Engineer: The target is the bacterial small ribosomal subunit protein bS16: MLKIRLSRAGKKNMPFFRVVLTEHTAAAKHGYKEVLGFYNPLTKEFKIKDVEKVKEYLSKGVQFSPRVEKLVKINNISL

The starting antibody Fv, with its heavy chain (HC) and light chain (LC) each numbered sequentially, is: VH: EVQLLESGGGLVQPGGSLRLSCAASGFTLNPHAMNWVRQAPGKGLEWVSSISGSGGSTYYADSVKGRFTISRDNSKNTLYLQMNSLRAEDTAVYYCAGYDSKTQQRVWGQGTTVTVSS VL: DIQMTQSPSSLSASVGDRVTITCRSSQRIDLALNWYQQKPGKAPKLLIFVANTLESGVPSRFRGSGSETDFTLTISGLQPEDSATYYCQQLYNYRYTFGGGTKVEIK

The two are predicted to dock like this:
Amino acid sequence: MLKIRLSRAGKKNMPFFRVVLTEHTAAAKHGYKEVLGFYNPLTKEFKIKDVEKVKEYLSKGVQFSPRVEKLVKINNISL
Amino acid sequence: EVQLLESGGGLVQPGGSLRLSCAASGFTLNPHAMNWVRQAPGKGLEWVSSISGSGGSTYYADSVKGRFTISRDNSKNTLYLQMNSLRAEDTAVYYCAGYDSKTQQRVWGQGTTVTVSS
Amino acid sequence: DIQMTQSPSSLSASVGDRVTITCRSSQRIDLALNWYQQKPGKAPKLLIFVANTLESGVPSRFRGSGSETDFTLTISGLQPEDSATYYCQQLYNYRYTFGGGTKVEIK
Repeated sequence: MLKIRLSRAGKKNMPFFRVVLTEHTAAAKHGYKEVLGFYNPLTKEFKIKDVEKVKEYLSKGVQFSPRVEKLVKINNISL
Repeated sequence: EVQLLESGGGLVQPGGSLRLSCAASGFTLNPHAMNWVRQAPGKGLEWVSSISGSGGSTYYADSVKGRFTISRDNSKNTLYLQMNSLRAEDTAVYYCAGYDSKTQQRVWGQGTTVTVSS
Repeated sequence: DIQMTQSPSSLSASVGDRVTITCRSSQRIDLALNWYQQKPGKAPKLLIFVANTLESGVPSRFRGSGSETDFTLTISGLQPEDSATYYCQQLYNYRYTFGGGTKVEIK
């Protein structure tokens, strides 16, 4: 089952997350299929690379993690 | 219309002070970070300072640390840069930059010119 | 600070040419890099965000690629209005440093 979640980018001194398409059970930091966007928790910038592609994934039953769902709502992203 | 507008630039002598303002209209600065970027005549872009959405965290380029203070007033939708102990090398156009989450776009002002000359 | 090294510092090319600009970071920055276009007397304009994503309204002849330390902006089919200076900027940390810029001139 595929999910859209946050993945911490890189190692130390890293202020941002990737928004990624991944297997629901994937545990490894690099176990994602596709990068869909970016979130910087310090600046609060949240950007989806291709909103139409994400809409398509959602129509196919892909779900947001709770953290991504909250960011989508807070940033008023139309999906 | 989404806009950032800088003001407060001018001619000042070395050692002097200026305060720059950057007013946002058509979008809300909170909760996003803001930054100042400058460009000396004929030179490239240089990051100057950043501030968190709340104003609780600030960051400065080494060239301005201790002399410049970034601040914001979210109730006035405005960013500030207090510039003290100005030097000739601070002469530049100063841009403010921010982010509009609704359009997912980075927003830049038109710039305000600071000239430090004796 | 993360240093961003751009090359070339300037180039001259003809309309229709393919132009390549590179940016190298002093450390790994994942995809955390933006590309800007700046014309004389104007504020910078965002072209590419997060290494490879075209900003809305930017012509498809612009393409960003790369990750970690090596990044490329490619203009395929150069147009007269592409005469400008181009900058990369890292957004990996809070000290949003820029590359030195690449001035593109039309022959």

Analyst: All structures and binding effects here are computed predictions, not measurements.

Engineer: Would the HC A33R mutant be a stronger or a weaker candidate for binding the target?

Analyst: Weaker, by prediction. HC Ala33 rests against target Thr43, and their backbones share a hydrogen bond. The mutant has no reliable modelled pose, so I can only infer that arginine is too bulky for such a close approach.

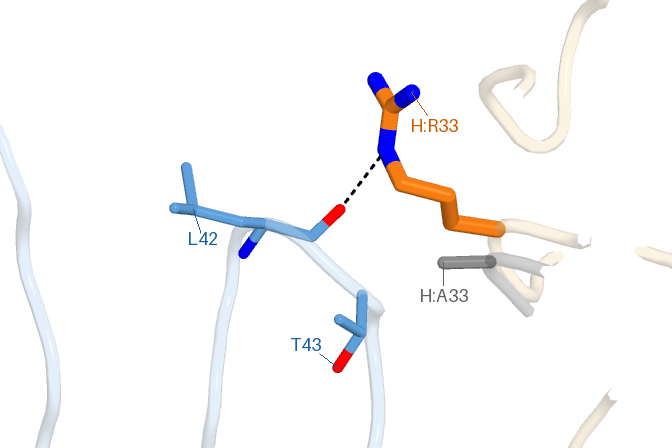
HC A33R near target Leu42 and Thr43, with the old side chain gray, the new one orange and target residues blue. Only one of the repeated predictions is pictured each time, with dashes for its possible hydrogen bonds; some don't hold up in repeat predictions, and the text doesn't count them.

Engineer: Tighter or looser binding after HC Y99G?

Analyst: Much looser, the prediction says. In CDR-H3, HC Tyr99 lies against target Glu45 and hydrogen-bonds to the backbone of target Phe46. The mutant cannot be placed with confidence, but glycine presumably gives up that surface and may make the loop floppier.

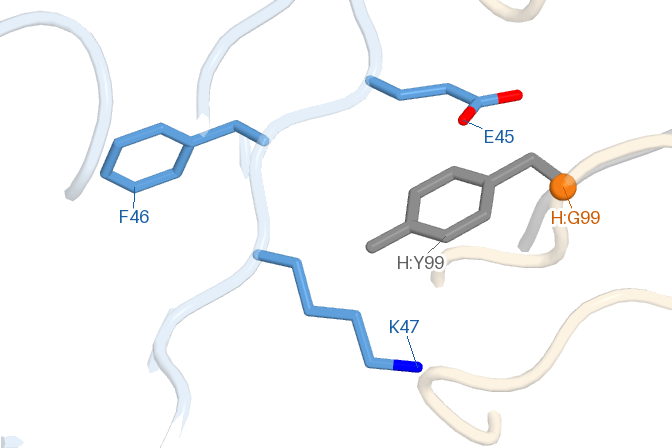
HC Y99G laid onto the earlier pose, beside target Glu45, Phe46 and Lys47.

Engineer: If the binder carried HC Y59W and LC A32W, would its binding get stronger?

Analyst: No, it is expected to weaken sharply. HC Tyr59 touches target Leu42, and LC Ala32 touches target Phe16. Either tryptophan might crowd its site, but the new pose is uncertain and their effects can't be separated.

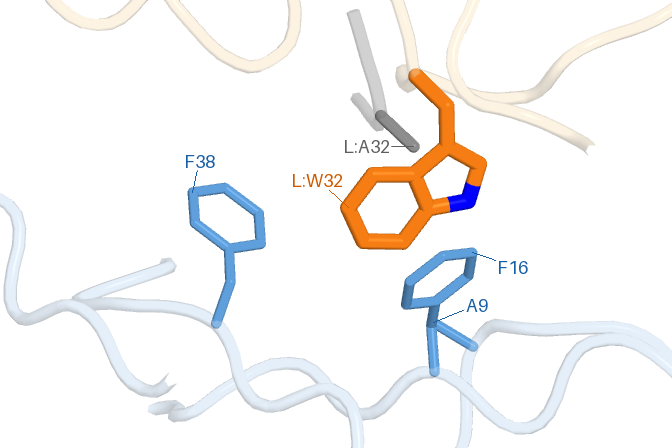
LC A32W with target Ala9, Phe16 and Phe38.

Engineer: Is HC P31K with LC L31E tolerated without loss of affinity?

Analyst: No, predicted affinity drops. HC Pro31 sits against target Lys44, while LC Leu31 only grazes target Val35. Putting a lysine next to a lysine could cause repulsion, though with two mutations and no dependable pose that is a guess.

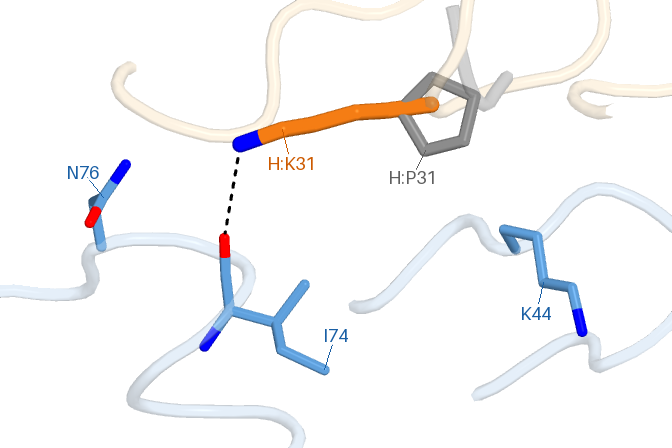
HC P31K with target Lys44, Ile74 and Asn76.

Engineer: Does the mutant with HC Y59L and LC D30K hold on more tightly?

Analyst: Seemingly not; its modelled grip loosens greatly. In CDR-L1, LC Asp30 forms a salt bridge with target Arg18 and also meets target Ala9 and Phe16. Lysine reverses that charge, while leucine replaces the HC ring that touches target Leu42. Either could hurt, and no clear pose emerges to distinguish them.

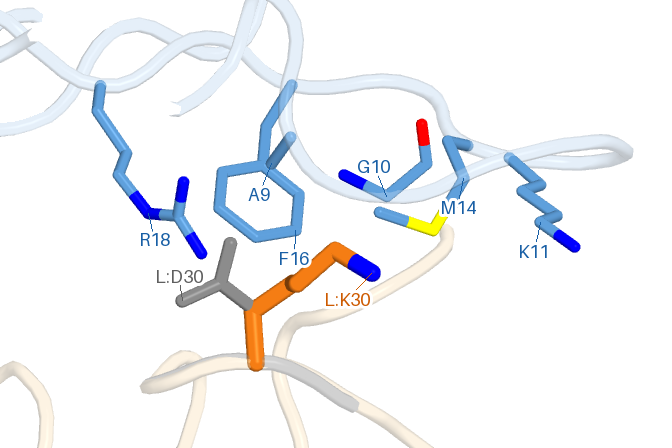
LC D30K laid onto the earlier pose, near target Ala9, Phe16 and Arg18.

Engineer: Would HC Y99L with LC L31F make a stronger or a weaker candidate?

Analyst: Far weaker, it seems from the prediction, and its placement is unresolved. Leucine has neither the flat ring that HC Tyr99 offers target Glu45 nor a hydroxyl for the target Phe46 backbone. That may be the cost, though added bulk at the peripheral LC position 31 could contribute. The starting design remains the current lead.

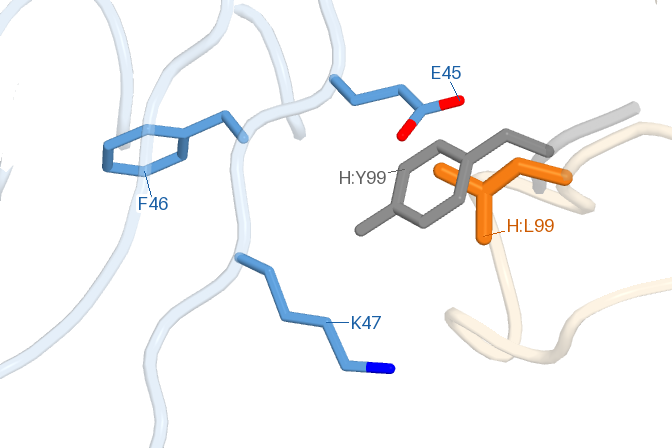
HC Y99L laid onto the earlier pose, beside target Glu45, Phe46 and Lys47.

Engineer: Tighter or looser after HC Y99W and LC Y92L?

Analyst: Tighter, as computed, and this becomes the current lead. HC Trp99 gives up the hydrogen bond to target Phe46 but spans target Glu45 and Lys47, plausibly because a broad ring suits their long side chains. LC Leu92 keeps the tyrosine's contacts with target Met14 and Phe16. Elsewhere, LC Gln27 gains a hydrogen bond to target Lys11, and LC Phe49 leaves target Lys49. Neither mutation can take the credit alone.

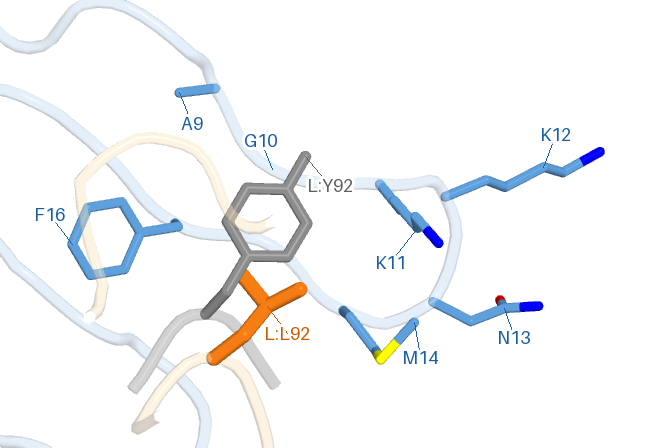
LC Y92L with target Lys11, Met14 and Phe16.

Engineer: If the current lead carried HC Q104M, would binding get stronger?

Analyst: Yes, it is predicted to, and the mutation is kept. This CDR-H3 position retains its backbone hydrogen bond to target Lys47 and its packing with target Lys47 and Ile77. Methionine trades a hydrogen bond to the target Ile48 backbone for packing against that residue. A nonpolar side chain probably suits the two isoleucines, even though LC Asn52 loses its hydrogen bond to target Lys49.

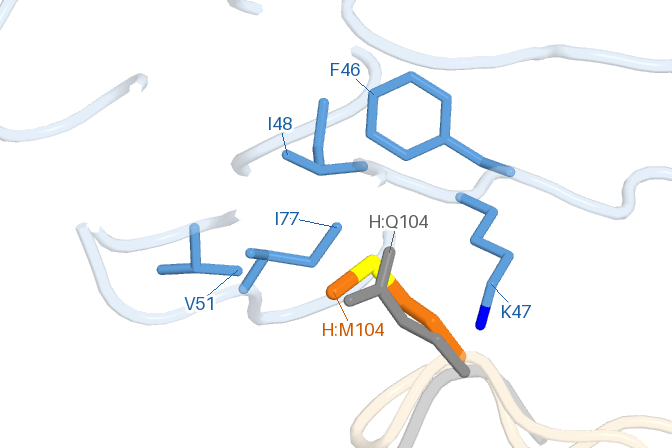
HC Q104M with target Lys47, Ile48 and Ile77.

Engineer: Are HC M104Q, HC R106T and LC D30F tolerated together?

Analyst: No, much of the predicted affinity is lost. HC Thr106 drops the arginine's salt bridge with target Glu45. LC Phe30 lies against target Gly10 and Lys11, without the aspartate's bridge to target Arg18 or hydrogen bond to the Gly10 backbone. HC Gln104 also undoes the previous gain, and other contacts shift, so the blame can't be divided.

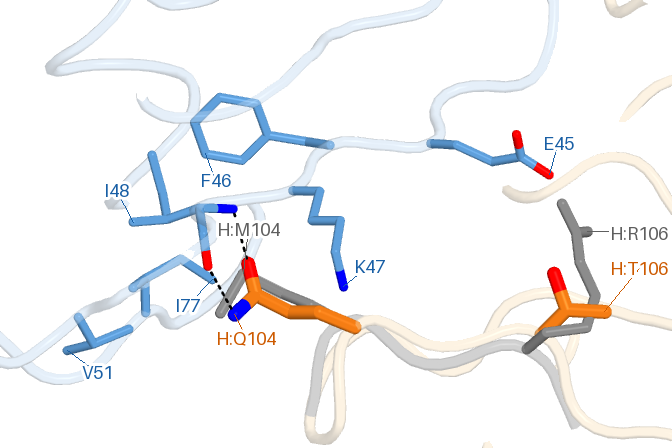
HC M104Q and HC R106T with target Glu45, Lys47, Ile48 and Ile77.

Engineer: Does the mutant with HC W99R, HC K102Y and LC T53Q hold on more tightly?

Analyst: Seemingly not; its computed hold is far looser, with no trustworthy pose. Arginine replaces the ring lying across target Glu45 and Lys47, which may matter most. But LC Thr53 touches target Lys49 and HC Lys102 brushes target Asn75 and Asn76, so those mutations may count too.

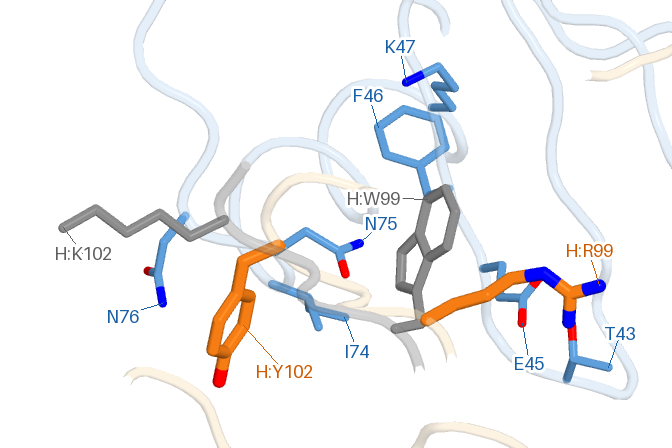
HC K102Y and HC W99R laid onto the earlier pose, near target Glu45, Lys47, Asn75 and Asn76.

Engineer: Would LC L31I be a stronger or a weaker candidate?

Analyst: Neither; it is predicted to be about equivalent, and is not kept. LC Leu31 skims target Arg18 and Phe38, whereas isoleucine settles against target Phe16 and Phe38. The contacts don't explain why that extra packing brings no benefit.

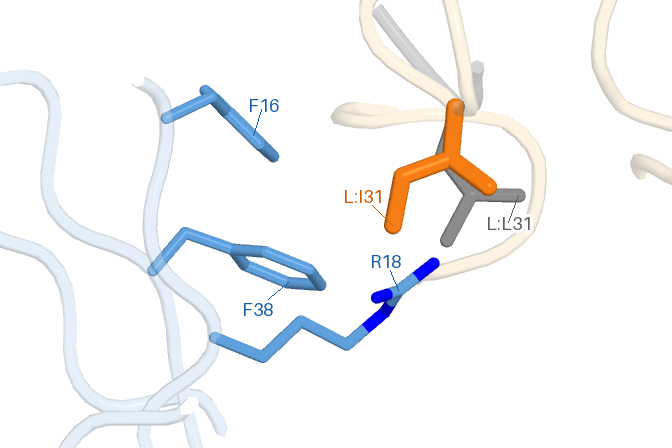
LC L31I with target Phe16, Arg18 and Phe38.

Engineer: Tighter or looser after LC L31Q, LC L91G and LC Y94N?

Analyst: Tighter in the prediction, and all three enter the current lead. LC Gln31 turns a glancing contact into a hydrogen bond with target Arg18, a natural partner for an amide oxygen. LC position 91 stays marginal to target Asn40. LC Asn94 hardly reaches target Leu42 and Thr43, where tyrosine had packing and a hydrogen bond to the Leu42 backbone. The new Arg18 bond is a plausible cause, but no mutation is isolated.

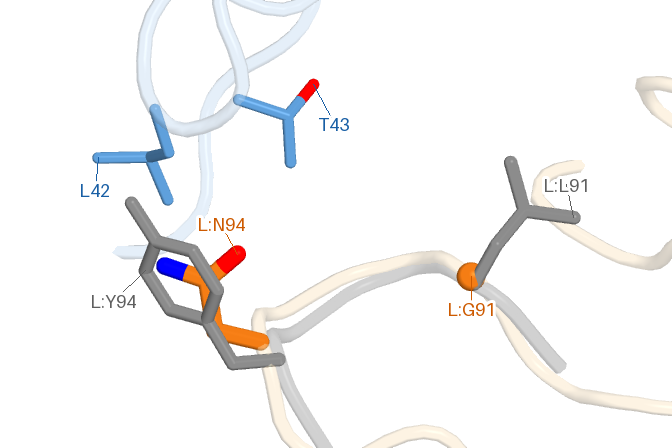
LC Y94N and LC L91G with target Leu42 and Thr43.

Engineer: If the binder carried LC A32D, would binding get stronger?

Analyst: No, it is expected to weaken severely. LC Ala32 now makes only faint contact with target Phe16, and the mutant has no convincing pose. Perhaps a larger, charged side chain fits poorly beside that ring, where it would have to shed water.

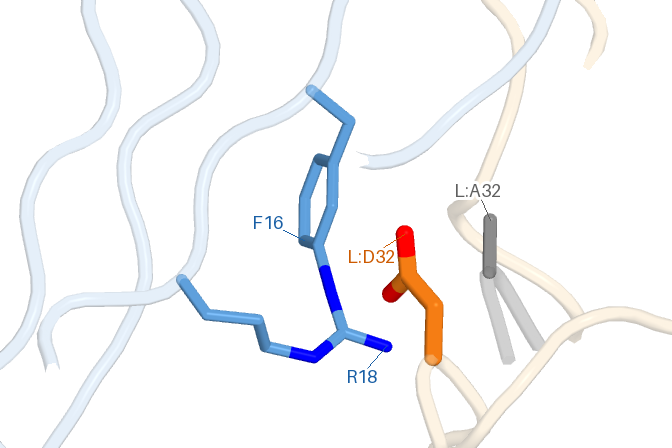
LC A32D with target Phe16 and Arg18.

Engineer: Is LC L92I tolerated without loss of affinity?

Analyst: Yes, with predicted affinity about unchanged, so leucine stays. In CDR-L3, LC Leu92 reaches target Lys11, Met14 and Phe16, while isoleucine keeps only Met14. That suggests the other contacts add little here.

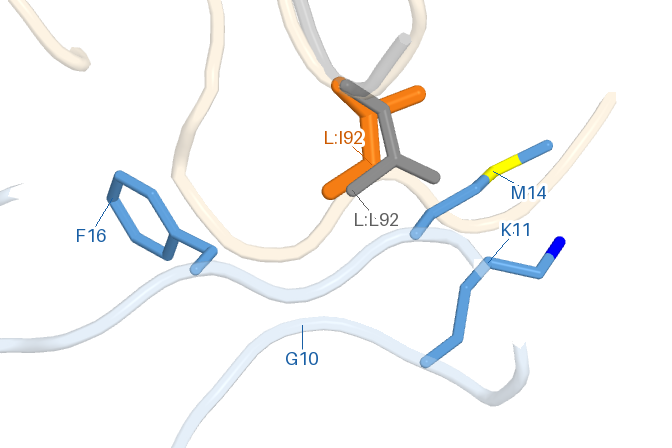
LC L92I with target Lys11, Met14 and Phe16.

Engineer: Does the LC D30L mutant hold on more tightly?

Analyst: Seemingly not; its modelled grip loosens. Leucine meets target Ala9 and Phe16 but forfeits the salt bridge to target Arg18 and the hydrogen bond to the target Gly10 backbone. Nearby LC contacts with target Lys11 and Met14 also go. Leucine apparently fails to make up for what aspartate supplies, though which loss matters is unclear.

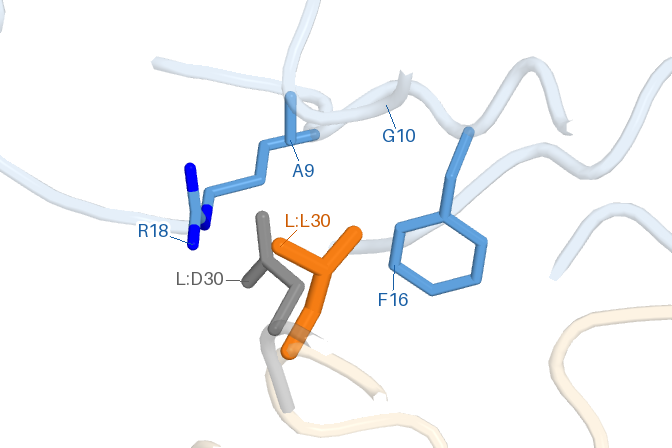
LC D30L with target Ala9, Gly10, Phe16 and Arg18.

Engineer: Would HC S101G be a stronger or a weaker candidate?

Analyst: Stronger, by prediction, and it joins the current lead. HC Ser101 leans on target Asn75, whereas glycine scarcely meets target Asn75 or Ile77. However, HC His32 gains a hydrogen bond to that asparagine. Removing the side chain may clear room for it or let CDR-H3 relax.

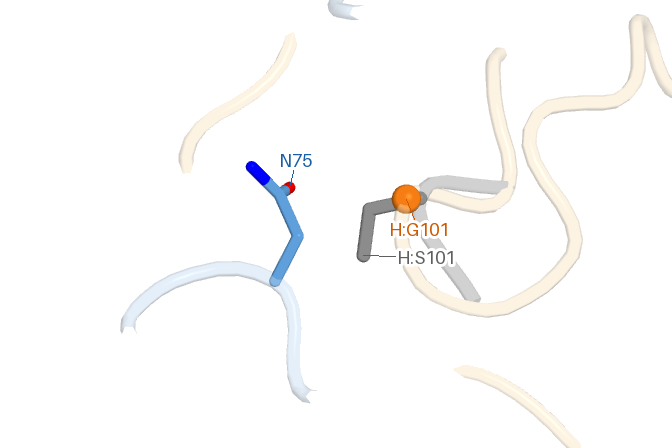
HC S101G with target Asn75.

Engineer: Tighter or looser after LC D30E, LC L92V and LC N94Y?

Analyst: Far looser, as computed. LC Glu30 keeps the charge yet loses both the bridge to target Arg18 and the hydrogen bond to target Gly10, possibly because it is too long. LC Val92 keeps target Met14 but not Lys11, and LC Tyr94 regains its contacts with target Leu42 and Thr43. The hydrogen bonds from HC His32 to target Asn75 and LC Gln27 to target Lys11 also vanish, so no single cause is established.

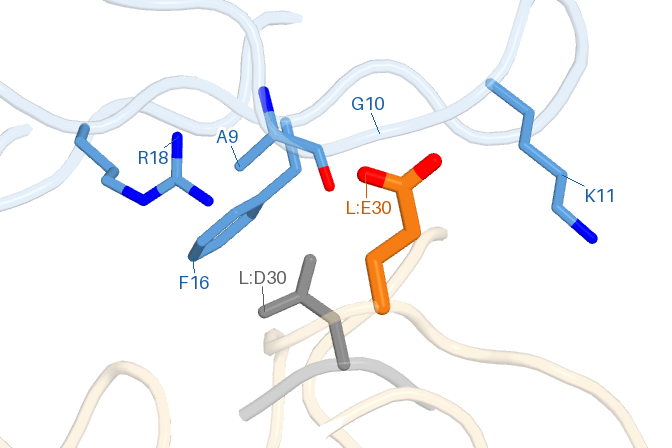
LC D30E with target Ala9, Gly10, Lys11 and Arg18.

Engineer: If the binder carried HC A33S and LC D30M, would binding get stronger?

Analyst: No, predicted binding stays about the same, and neither is kept. HC Ser33 preserves alanine's packing and backbone hydrogen bond with target Thr43. LC Met30 loses the polar links to target Gly10 and Arg18 but lies along target Gly10 and Phe16. Some LC contacts with target Lys11 and Met14 go, while LC Leu92 and Asn94 gain hydrogen bonds to target Asn40 and Leu42, respectively. The salt bridge therefore looks replaceable, at least in this pairing.

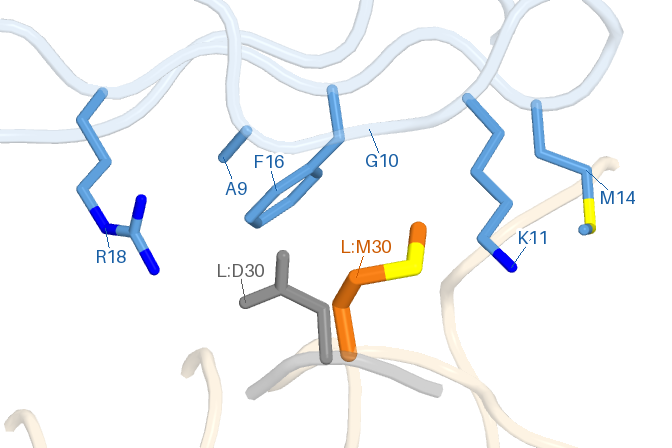
LC D30M with target Gly10, Phe16 and Arg18.

Engineer: Which design comes out best overall?

Analyst: The current lead, predicted to bind far better than the start and with a confidently modelled interface. It carries HC Y99W, S101G and Q104M, and LC L31Q, L91G, Y92L and Y94N: VH: EVQLLESGGGLVQPGGSLRLSCAASGFTLNPHAMNWVRQAPGKGLEWVSSISGSGGSTYYADSVKGRFTISRDNSKNTLYLQMNSLRAEDTAVYYCAGWDGKTMQRVWGQGTTVTVSS VL: DIQMTQSPSSLSASVGDRVTITCRSSQRIDQALNWYQQKPGKAPKLLIFVANTLESGVPSRFRGSGSETDFTLTISGLQPEDSATYYCQQGLNNRYTFGGGTKVEIK

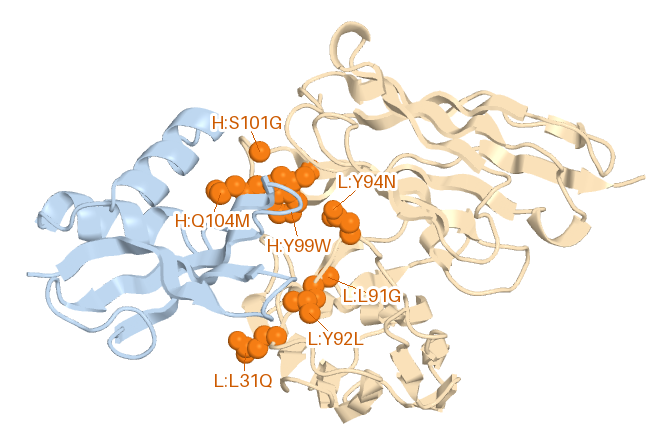
The final complex, with the target pale blue, the binder pale orange and side chains that differ from the start as orange spheres.

Engineer: What does this target want from a binder?

Analyst: Along target Thr43 to Ile48, the predictions favor a large aromatic at HC 99, a nonpolar methionine at HC 104 and a small residue at HC 33 that allows backbone pairing. They also favor glycine at HC 101, with HC His32 reaching target Asn75. Salt bridges from HC Arg106 to target Glu45 and LC Glu55 to target Lys47 persist, though neither is tested alone.

Around target Arg18, the favored design has aspartate at LC 30 and glutamine at LC 31, with alanine at LC 32. Leucine or isoleucine at LC 92 serves against target Met14.

The predictions argue against glycine at HC 99, arginine at HC 33, aspartate at LC 32 and leucine at LC 30. Less certainly, since they appear only in combinations, they disfavor leucine or arginine at HC 99, threonine at HC 106, tryptophan at LC 32, and lysine, phenylalanine or glutamate at LC 30.